An antibody Fv against a Bacteroidota DUF3127 domain-containing protein

The starting design is an antibody Fv that sits across the strands and acidic C-terminal tail of a DUF3127 domain-containing protein from Bacteroidota. Nothing here is measured: every structure and effect is a prediction.

Target sequence: MAIEITGKLIKKLPLQSGSTPRGEWKKQEFIIETQENYPKKICMSVWGDDGISDIERHSEGDILKLSVNIESREYNQRWYTDVRAWRIEKLSGENTDNSPHYNSQPEHQNSSQISNSENYDSDSEIDDLPF

Starting design: VH: EVQLQESGPGLVKPSETLSLTCTVSGFSLRDHSVSWVRQPPGKGLEWLGVMKKGGTAKYNSVFKSRLTISKDNSKNQVSLKLSSVTAADTAVYYCARGANGEPYLDYWGQGTLVTVSS VL: DIVLTQSPDSLAVSLGERATINCRASESVEFPGWLQLHWFQQKPGQPPKLLIYRGSNRASGIPDRFSGSGSRTDFTLTISSLQAEDVAVYYCHQTLYLPRTFGGGTKVEIK

Co-folded model of the target and the binder:
């Protein structure tokens, strides 16, 4: 069962990266504000080129539904919690617009795909997610 | 209930193309990756490649020129083709699902034996 | 490719005793917060079954006698009290780098 959080995209934080012997990892954090009576701010992250492209397609102010994995790690006797998004979906008031022809989403169901592009990220041996 | 099932010919002649289909149920290929893994009789596991939820495939470079993985989201099918097979390609072939937002494989098919013999 | 070296290749352990399996990776299989070393059990005639994901997390339905530990390049799977049904081959698997790779396996038997 996936954990989902809905909120407003408040801010995208600067890209983070680090080097490994096999390439660079990339991560982008962003701030989501919950839609409850006393809103809370949640710092979330995406990993890799595909995750970063996903959050970059959204604008500050957008209302998003995010599927997340939440996990904590202990380091120096402290616990640090990560909220990592793996699916981002824009919720939009425009769907009250005119149902007939509104933006359908997803093209990725172009099931007749074909010889998809050759692995263009040949510069990296790190799995660039998602998954 | 999550299920994966491999299907295809159990016998393939040398130099021909091995073609398998993984049919999934209980989850969407839009939300989960599917990997192909093989195991020659009496030997260990060998990762062949993955079809990611967004439609990009990644391959083990040992097989890349011979290997093609594709999917049809609406039919819940992931396909594997391995060309120019030899006896070394005789193995049990598995498909396996990546967990939610994770690359580790949480559900596996039962596997199908493919024998390459003249 | 990231090579995962398991040791021992096989071991025999008395019922109720501890079995310990090691997996050493040729490179670290972890970034900060992103550890990608997993363990599988495979019984004869069956597909592999996920036991442990991301170093130390037990998969659903896995008894608590199975535990994983380690970081970076050195990982251990422990079966604290071996049961007859634990006779199997155990594999480690990394998913941080492409190609994803498996260890060579460790066969566990009853002594």
């Amino acid at each position: 069962m996936a954990i989902e959080i809905t909120g407003k995209l408040i801010k995208k934080l600067p890209l983070q990266s680090g080097s490994t012997p096999r390439g660079e990892w990339k991560k982008q954090e962003f701030i989501i504000e919950t839609q409850e009576n006393y809103p809370k701010k949640i710092c979330m992250s995406v990993w890799g080129d595909d995750g970063i492209s996903d959050i970059e397609r959204h604008s500050e102010g957008d209302i998003l539904k995010l599927s997340v994995n939440i996990e904590s790690r202990e380091y120096n006797q402290r616990w640090y919690t990560d909220v990592r998004a793996w699916r981002i979906e824009k919720l939009s008031g425009e769907n009250t617009d005119n149902s007939p022809h509104y933006n359908s989403q997803p093209e990725h169901q172009n099931s007749s795909q074909i010889s998809n592009s050759e692995n263009y990220d040949s510069d990296s041996e790190i799995d660039d997610l998602p998954f | 209930e999550v299920q994966l099932q491999e299907s295809g010919p159990g016998l393939v002649k040398p130099s021909e193309t091995l073609s398998l289909t993984c049919t999934v149920s209980g989850f969407s290929l839009r939300d989960h990756s599917v990997s192909w893994v093989r195991q020659p009789p009496g030997k260990g596991l060998e990762w062949l490649g993955v079809m990611k939820k967004g439609g990009t495939a990644k391959y083990n470079s040992v097989f890349k020129s011979r290997l093609t993985i594709s999917k049809d989201n609406s039919k819940n099918q992931v396909s594997l083709k391995l060309s120019s097979v030899t006896a070394a390609d005789t193995a049990v072939y598995y498909c396996a699902r990546g967990a939610n937002g994770e690359p580790y494989l949480d559900y596996w098919g039962q596997g199908t034996l493919v024998t390459v013999s003249s | 490719d990231i090579v995962l070296t398991q040791s021992p290749d096989s071991l025999a352990v008395s019922l109720g005793e501890r079995a310990t399996i090691n997996c050493r990776a040729s490179e670290s299989v972890e970034f900060p917060g992103w550890l990608q070393l997993h363990w599988f059990q495979q019984k004869p005639g069956q597909p592999p079954k996920l036991l442990i994901y991301r170093g130390s997390n037990r998969a659903s339905g896995i008894p608590d006698r199975f535990s994983g530990s380690g970081s970076r390049t050195d990982f251990t799977l422990t079966i604290s009290s071996l049961q007859a049904e634990d006779v199997a081959v155990y594999y480690c698997h990394q998913t941080l780098y492409l190609p994803r790779t498996f260890g060579g396996g460790t066969k566990v038997e009853i002594k």

Binder residues are marked VH or VL and numbered sequentially along each chain; unmarked residues belong to the target. At the tail, VH Lys52 forms salt bridges with Asp127 and Asp128, and VL Arg100 pairs with Asp127. On the strands, VH Asn100, VH Gly101 and VH Glu102 make polar contacts around Asn69 and Arg84, VH Asp31 pairs with Arg87, and VL Arg54 pairs with Glu71. VL Phe31 and VL Tyr97 cover the stretch around Arg22.

The first step is VH Lys52His in CDR-H2, and the predicted verdict is greatly reduced binding. The lysine pairs with both tail aspartates and rests against Pro130 and Phe131. Histidine, shorter and mostly neutral, probably cannot replace those salt bridges, though the variant cannot be placed reliably enough to tell. The starting design remains the running best.

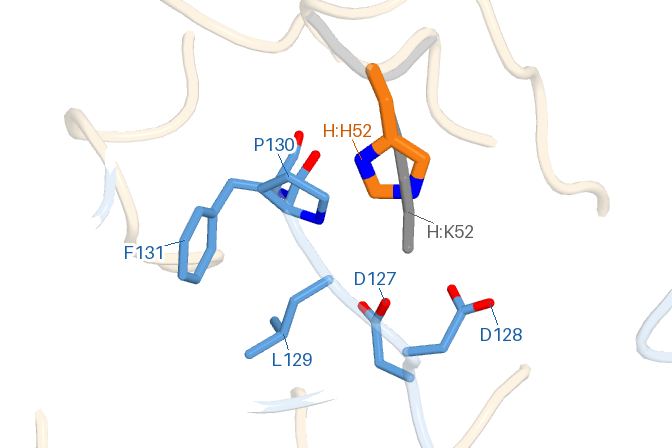
VH Lys52His, laid onto the earlier pose near Asp127, Asp128, Pro130 and Phe131, with the old side chain gray, the new one orange and target residues blue. Throughout, dashed lines are the polar contacts of just the one model drawn; the description keeps to bonds found in a majority of the models.

Per the model, VL Gly33Lys in CDR-L1 probably boosts affinity. The glycine only grazes Arg73 and Asp82, whereas the lysine lies against Arg73. The pose shifts, moving VH Lys53 from Pro130 to Asp50 and breaking the hydrogen bond from VH Ser33 to the Phe131 backbone. The gain may owe as much to replacing a flexible glycine as to the lysine itself. The substitution is carried forward.

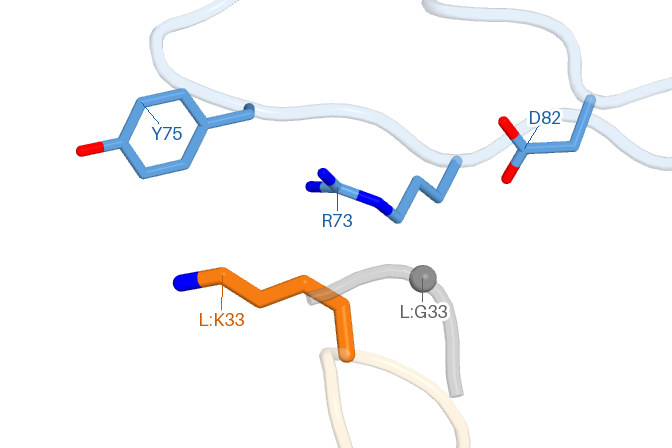
VL Gly33Lys beside Arg73, Tyr75 and Asp82.

Against the running best, the variant combining VL Pro32Tyr and VL Arg100Gln wins on predicted affinity. In CDR-L1, the proline's contacts with Trp47 and Phe131 give way to a tyrosine that packs against Arg73 and hydrogen-bonds to it. In CDR-L3, the glutamine gives up the Asp127 salt bridge and finds no lasting partner. As the pose shifts, the VH Gly101 backbone regains a hydrogen bond to Arg84 and VH Pro103 meets Pro130. Both substitutions are kept, and neither can be credited alone.

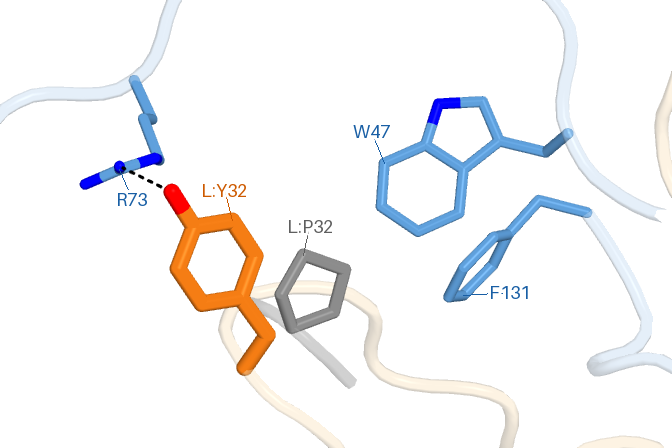
VL Pro32Tyr with Trp47, Arg73 and Phe131.

The computed verdict on VH Asp31Trp in CDR-H1 is improved binding. The aspartate engages only Arg87, while the tryptophan spreads across Asp54, Trp86, Arg87 and Ile88. In the adjusted pose, VH His32 reaches Trp86 and VH Arg30 pairs with Asp54, although it also nears the like-charged Arg57. Broad packing seems worth more here than the lost salt bridge. The tryptophan joins the running best.

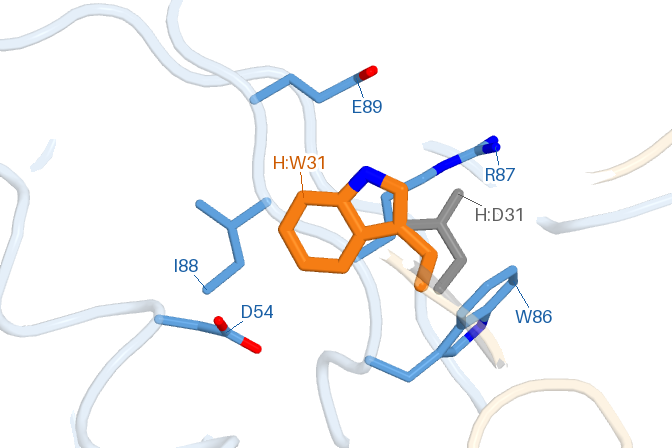
VH Asp31Trp with Asp54, Trp86, Arg87 and Ile88.

Per the model, VL Glu27Asp in CDR-L1 probably does not alter affinity. The pose shifts and the shorter acid still pairs with Arg22, suggesting that either length serves. The glutamate stays.

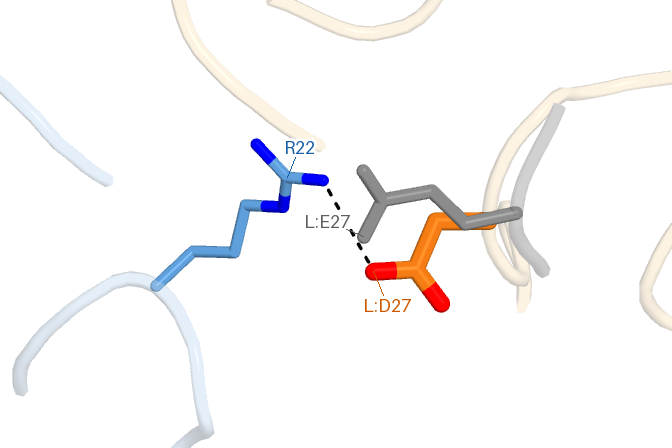
VL Glu27Asp beside Arg22.

Against the running best, the VL Lys33Arg variant ties on modelled affinity. By now the lysine both touches Arg73 and pairs with Asp82. Arginine does the same and adds a backbone hydrogen bond to Arg73, but it brings its positive charge close to that residue, and VH Lys52 loses its Asp128 salt bridge. These changes may cancel, and the lysine is retained.

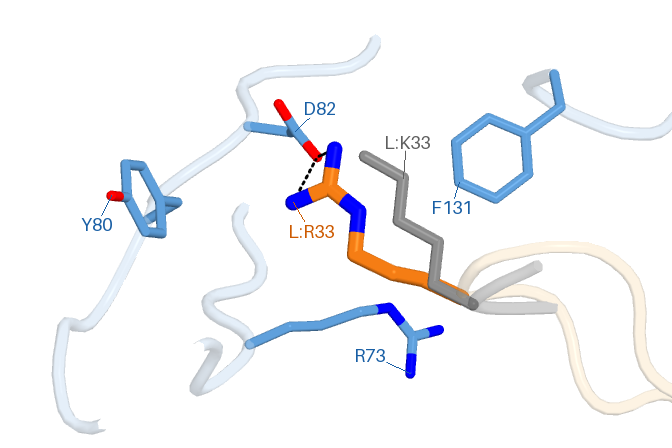
VL Lys33Arg among Arg73, Tyr80, Asp82 and Phe131.

For VL Trp34Tyr, in the framework, the predicted verdict is unchanged binding. The tryptophan rests on Phe131. Tyrosine keeps that contact in a shifted pose, reaches Glu71 and Arg73, and hydrogen-bonds to Asp82, while VH Lys52 stops packing against Asp128. The added contacts bring no evident benefit, and the substitution is dropped.

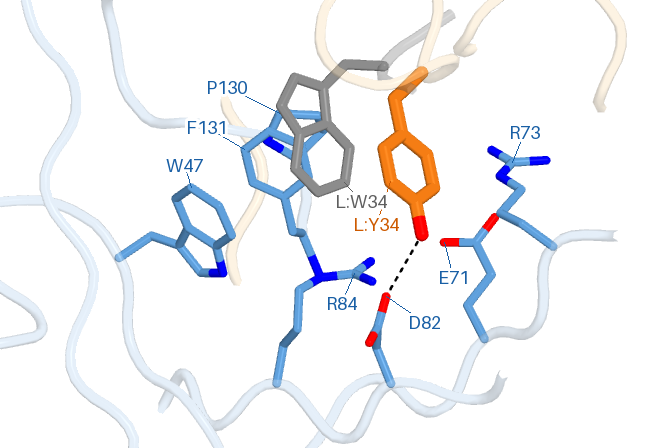
VL Trp34Tyr with Glu71, Arg73, Asp82 and Phe131.

Per the model, VH Gly101Thr in CDR-H3 probably lowers affinity sharply. The glycine's backbone hydrogen-bonds to Arg84. Threonine instead bonds to Asn69 and leans on Trp86, and neighbouring VH Asn100 loses its own backbone bond to Asn69. A branched side chain likely disturbs the loop shape that lets the backbone meet these strands. The glycine stays.

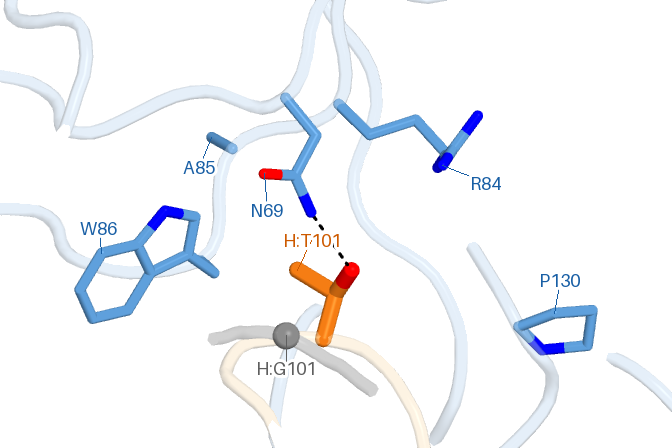
VH Gly101Thr near Asn69, Arg84 and Trp86.

Against the running best, VL Trp34Pro ties on predicted affinity. Contact at this position moves from Phe131 to Arg73, the pose shifts, and VL Tyr32 meets Trp25. The large ring appears dispensable, but proline offers no advantage and is not kept.

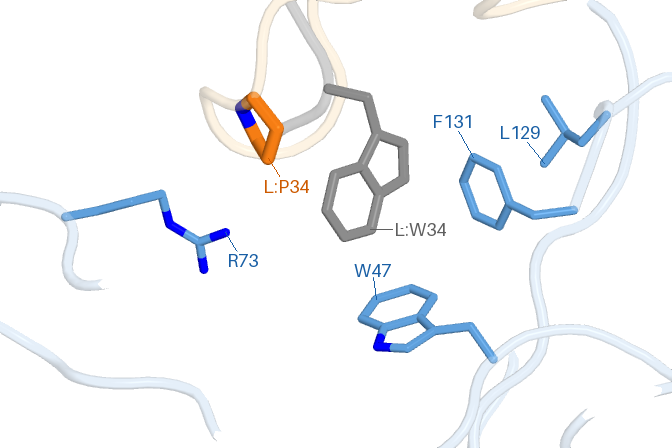
VL Trp34Pro with Trp47, Arg73, Leu129 and Phe131.

The modelled verdict on VL Lys33Gln is unchanged binding. Glutamine loses both the Arg73 packing and the Asp82 salt bridge, with nothing stable in their place. Since lysine, arginine and glutamine fare alike, the earlier gain here probably does not depend on charge. The running best keeps its lysine.

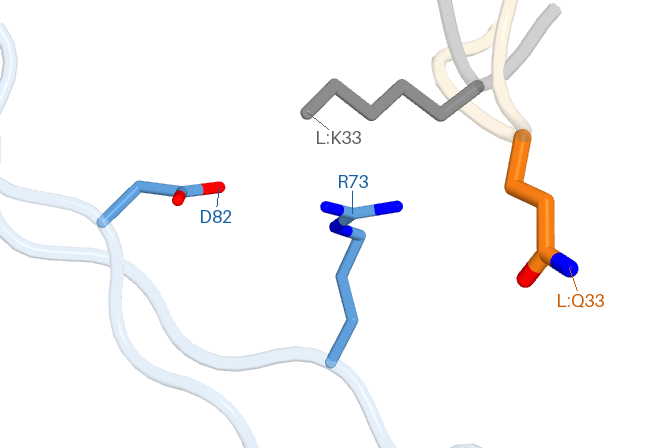
VL Lys33Gln beside Arg73 and Asp82.

VL Phe31Tyr in CDR-L1 is expected to leave affinity about where it is. Phenylalanine lies against Thr20 and Trp25; tyrosine lies against Thr20 and Pro21 and hydrogen-bonds to the Ser19 backbone. This looks like an even trade, and the phenylalanine stays.

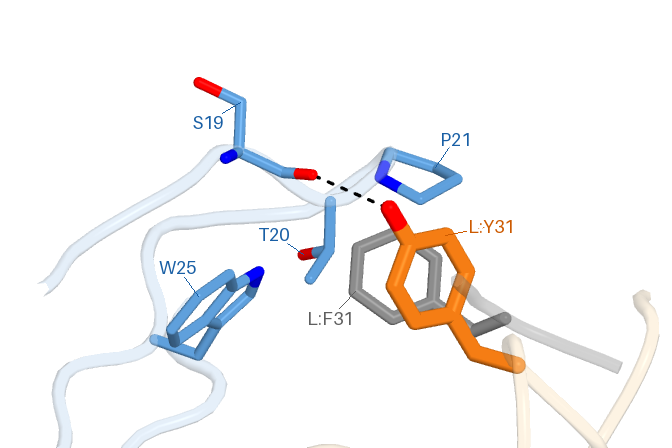
VL Phe31Tyr with Ser19, Thr20, Pro21 and Trp25.

Against the running best, VL Leu96Ile in CDR-L3 ties on computed affinity. Both side chains touch Leu129, so this hydrophobic contact seems indifferent to branching. The leucine is retained.

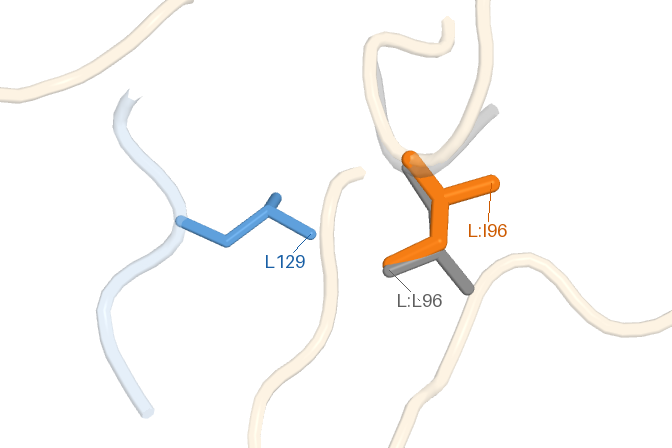
VL Leu96Ile beside Leu129.

The next step pairs VH Arg30Met with VL Tyr97Lys, and the predicted verdict is reduced binding. In CDR-H1, methionine escapes the like charge of Arg57 but forfeits the Asp54 salt bridge and holds no contact. In CDR-L3, lysine abandons the tyrosine's packing against Arg22 and Ile126 and merely brushes Asp123. Either loss could be responsible, and neither substitution is kept.

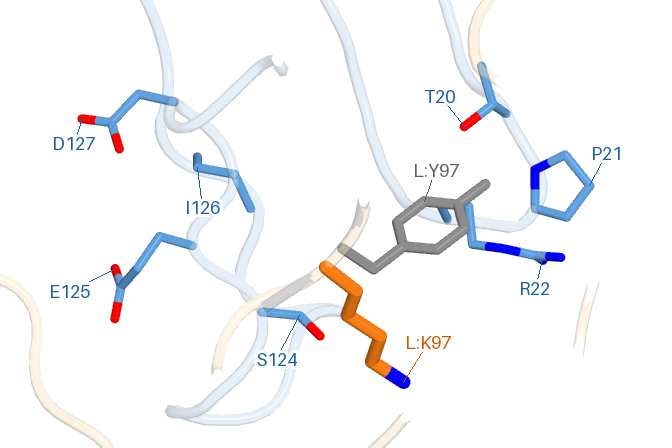
VL Tyr97Lys near Arg22, Glu125 and Ile126.

Per the model, VH Trp31Asp together with VL Trp34Tyr probably lowers affinity. The aspartate recovers its Arg87 salt bridge but gives up Asp54, Trp86 and Ile88, while VH Arg30 and VH His32 lose their contacts too. The tyrosine keeps Phe131 and bonds to Asp82. Because it is neutral alone, the loss most likely comes from removing VH Trp31. Both substitutions are discarded.

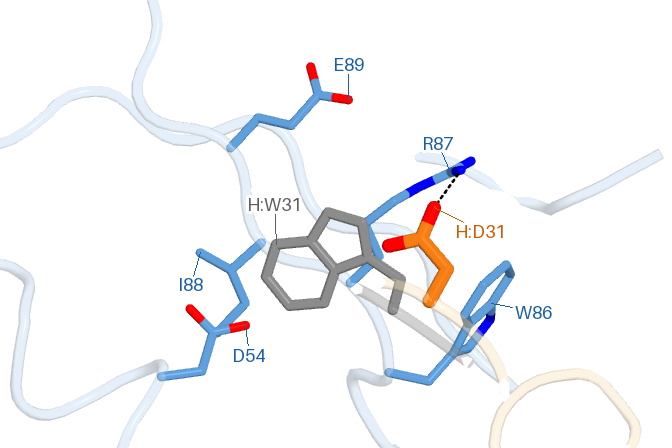
VH Trp31Asp with Asp54, Trp86, Arg87 and Ile88.

Against the running best, VL Leu98Arg in CDR-L3 ties on predicted affinity. The leucine only skims Glu125 and Asp127, whereas arginine lies along Asp127 and pairs with Asp128. The contacts do not explain why this fails to help, and the leucine stays.

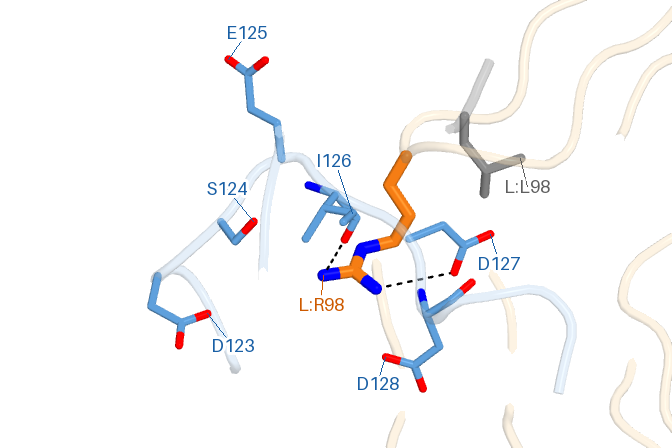
VL Leu98Arg near Glu125, Asp127 and Asp128.

The best design overall carries VH Asp31Trp, VL Pro32Tyr, VL Gly33Lys and VL Arg100Gln. It is predicted to bind far better than the starting design, and its interface is modelled with confidence.

Final design: VH: EVQLQESGPGLVKPSETLSLTCTVSGFSLRWHSVSWVRQPPGKGLEWLGVMKKGGTAKYNSVFKSRLTISKDNSKNQVSLKLSSVTAADTAVYYCARGANGEPYLDYWGQGTLVTVSS VL: DIVLTQSPDSLAVSLGERATINCRASESVEFYKWLQLHWFQQKPGQPPKLLIYRGSNRASGIPDRFSGSGSRTDFTLTISSLQAEDVAVYYCHQTLYLPQTFGGGTKVEIK

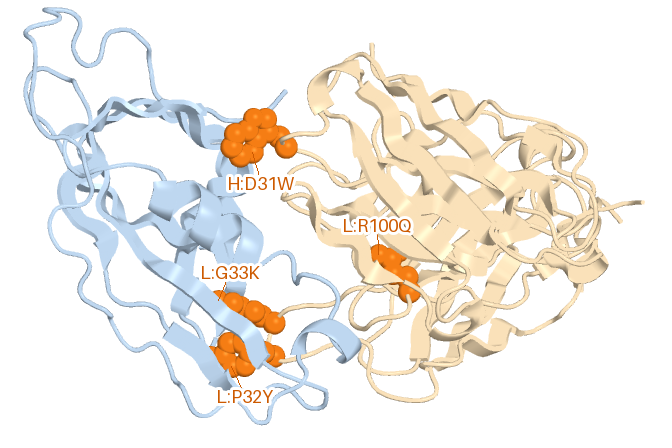
The whole final complex, with the target pale blue, the binder pale orange and side chains that differ from the start as orange spheres.

The predictions favor a large aromatic side chain at VH 31, covering the patch around Trp86 and Arg87. They also favor lysine at VH 52, facing the acidic tail, and glycine at VH 101, where the CDR-H3 backbone bonds to Asn69 and Arg84. In VL, they prefer a long polar residue over glycine at position 33, charged or not, and support VL Tyr32 with VL Gln100 as a pair. VL positions 27, 31, 34, 96 and 98 tolerate the replacements tried, but extra hydrogen bonds or salt bridges there bring no predicted gain. The changes to avoid are histidine at VH 52, threonine at VH 101, a return to aspartate at VH 31, and the joint loss of VH Arg30 and VL Tyr97.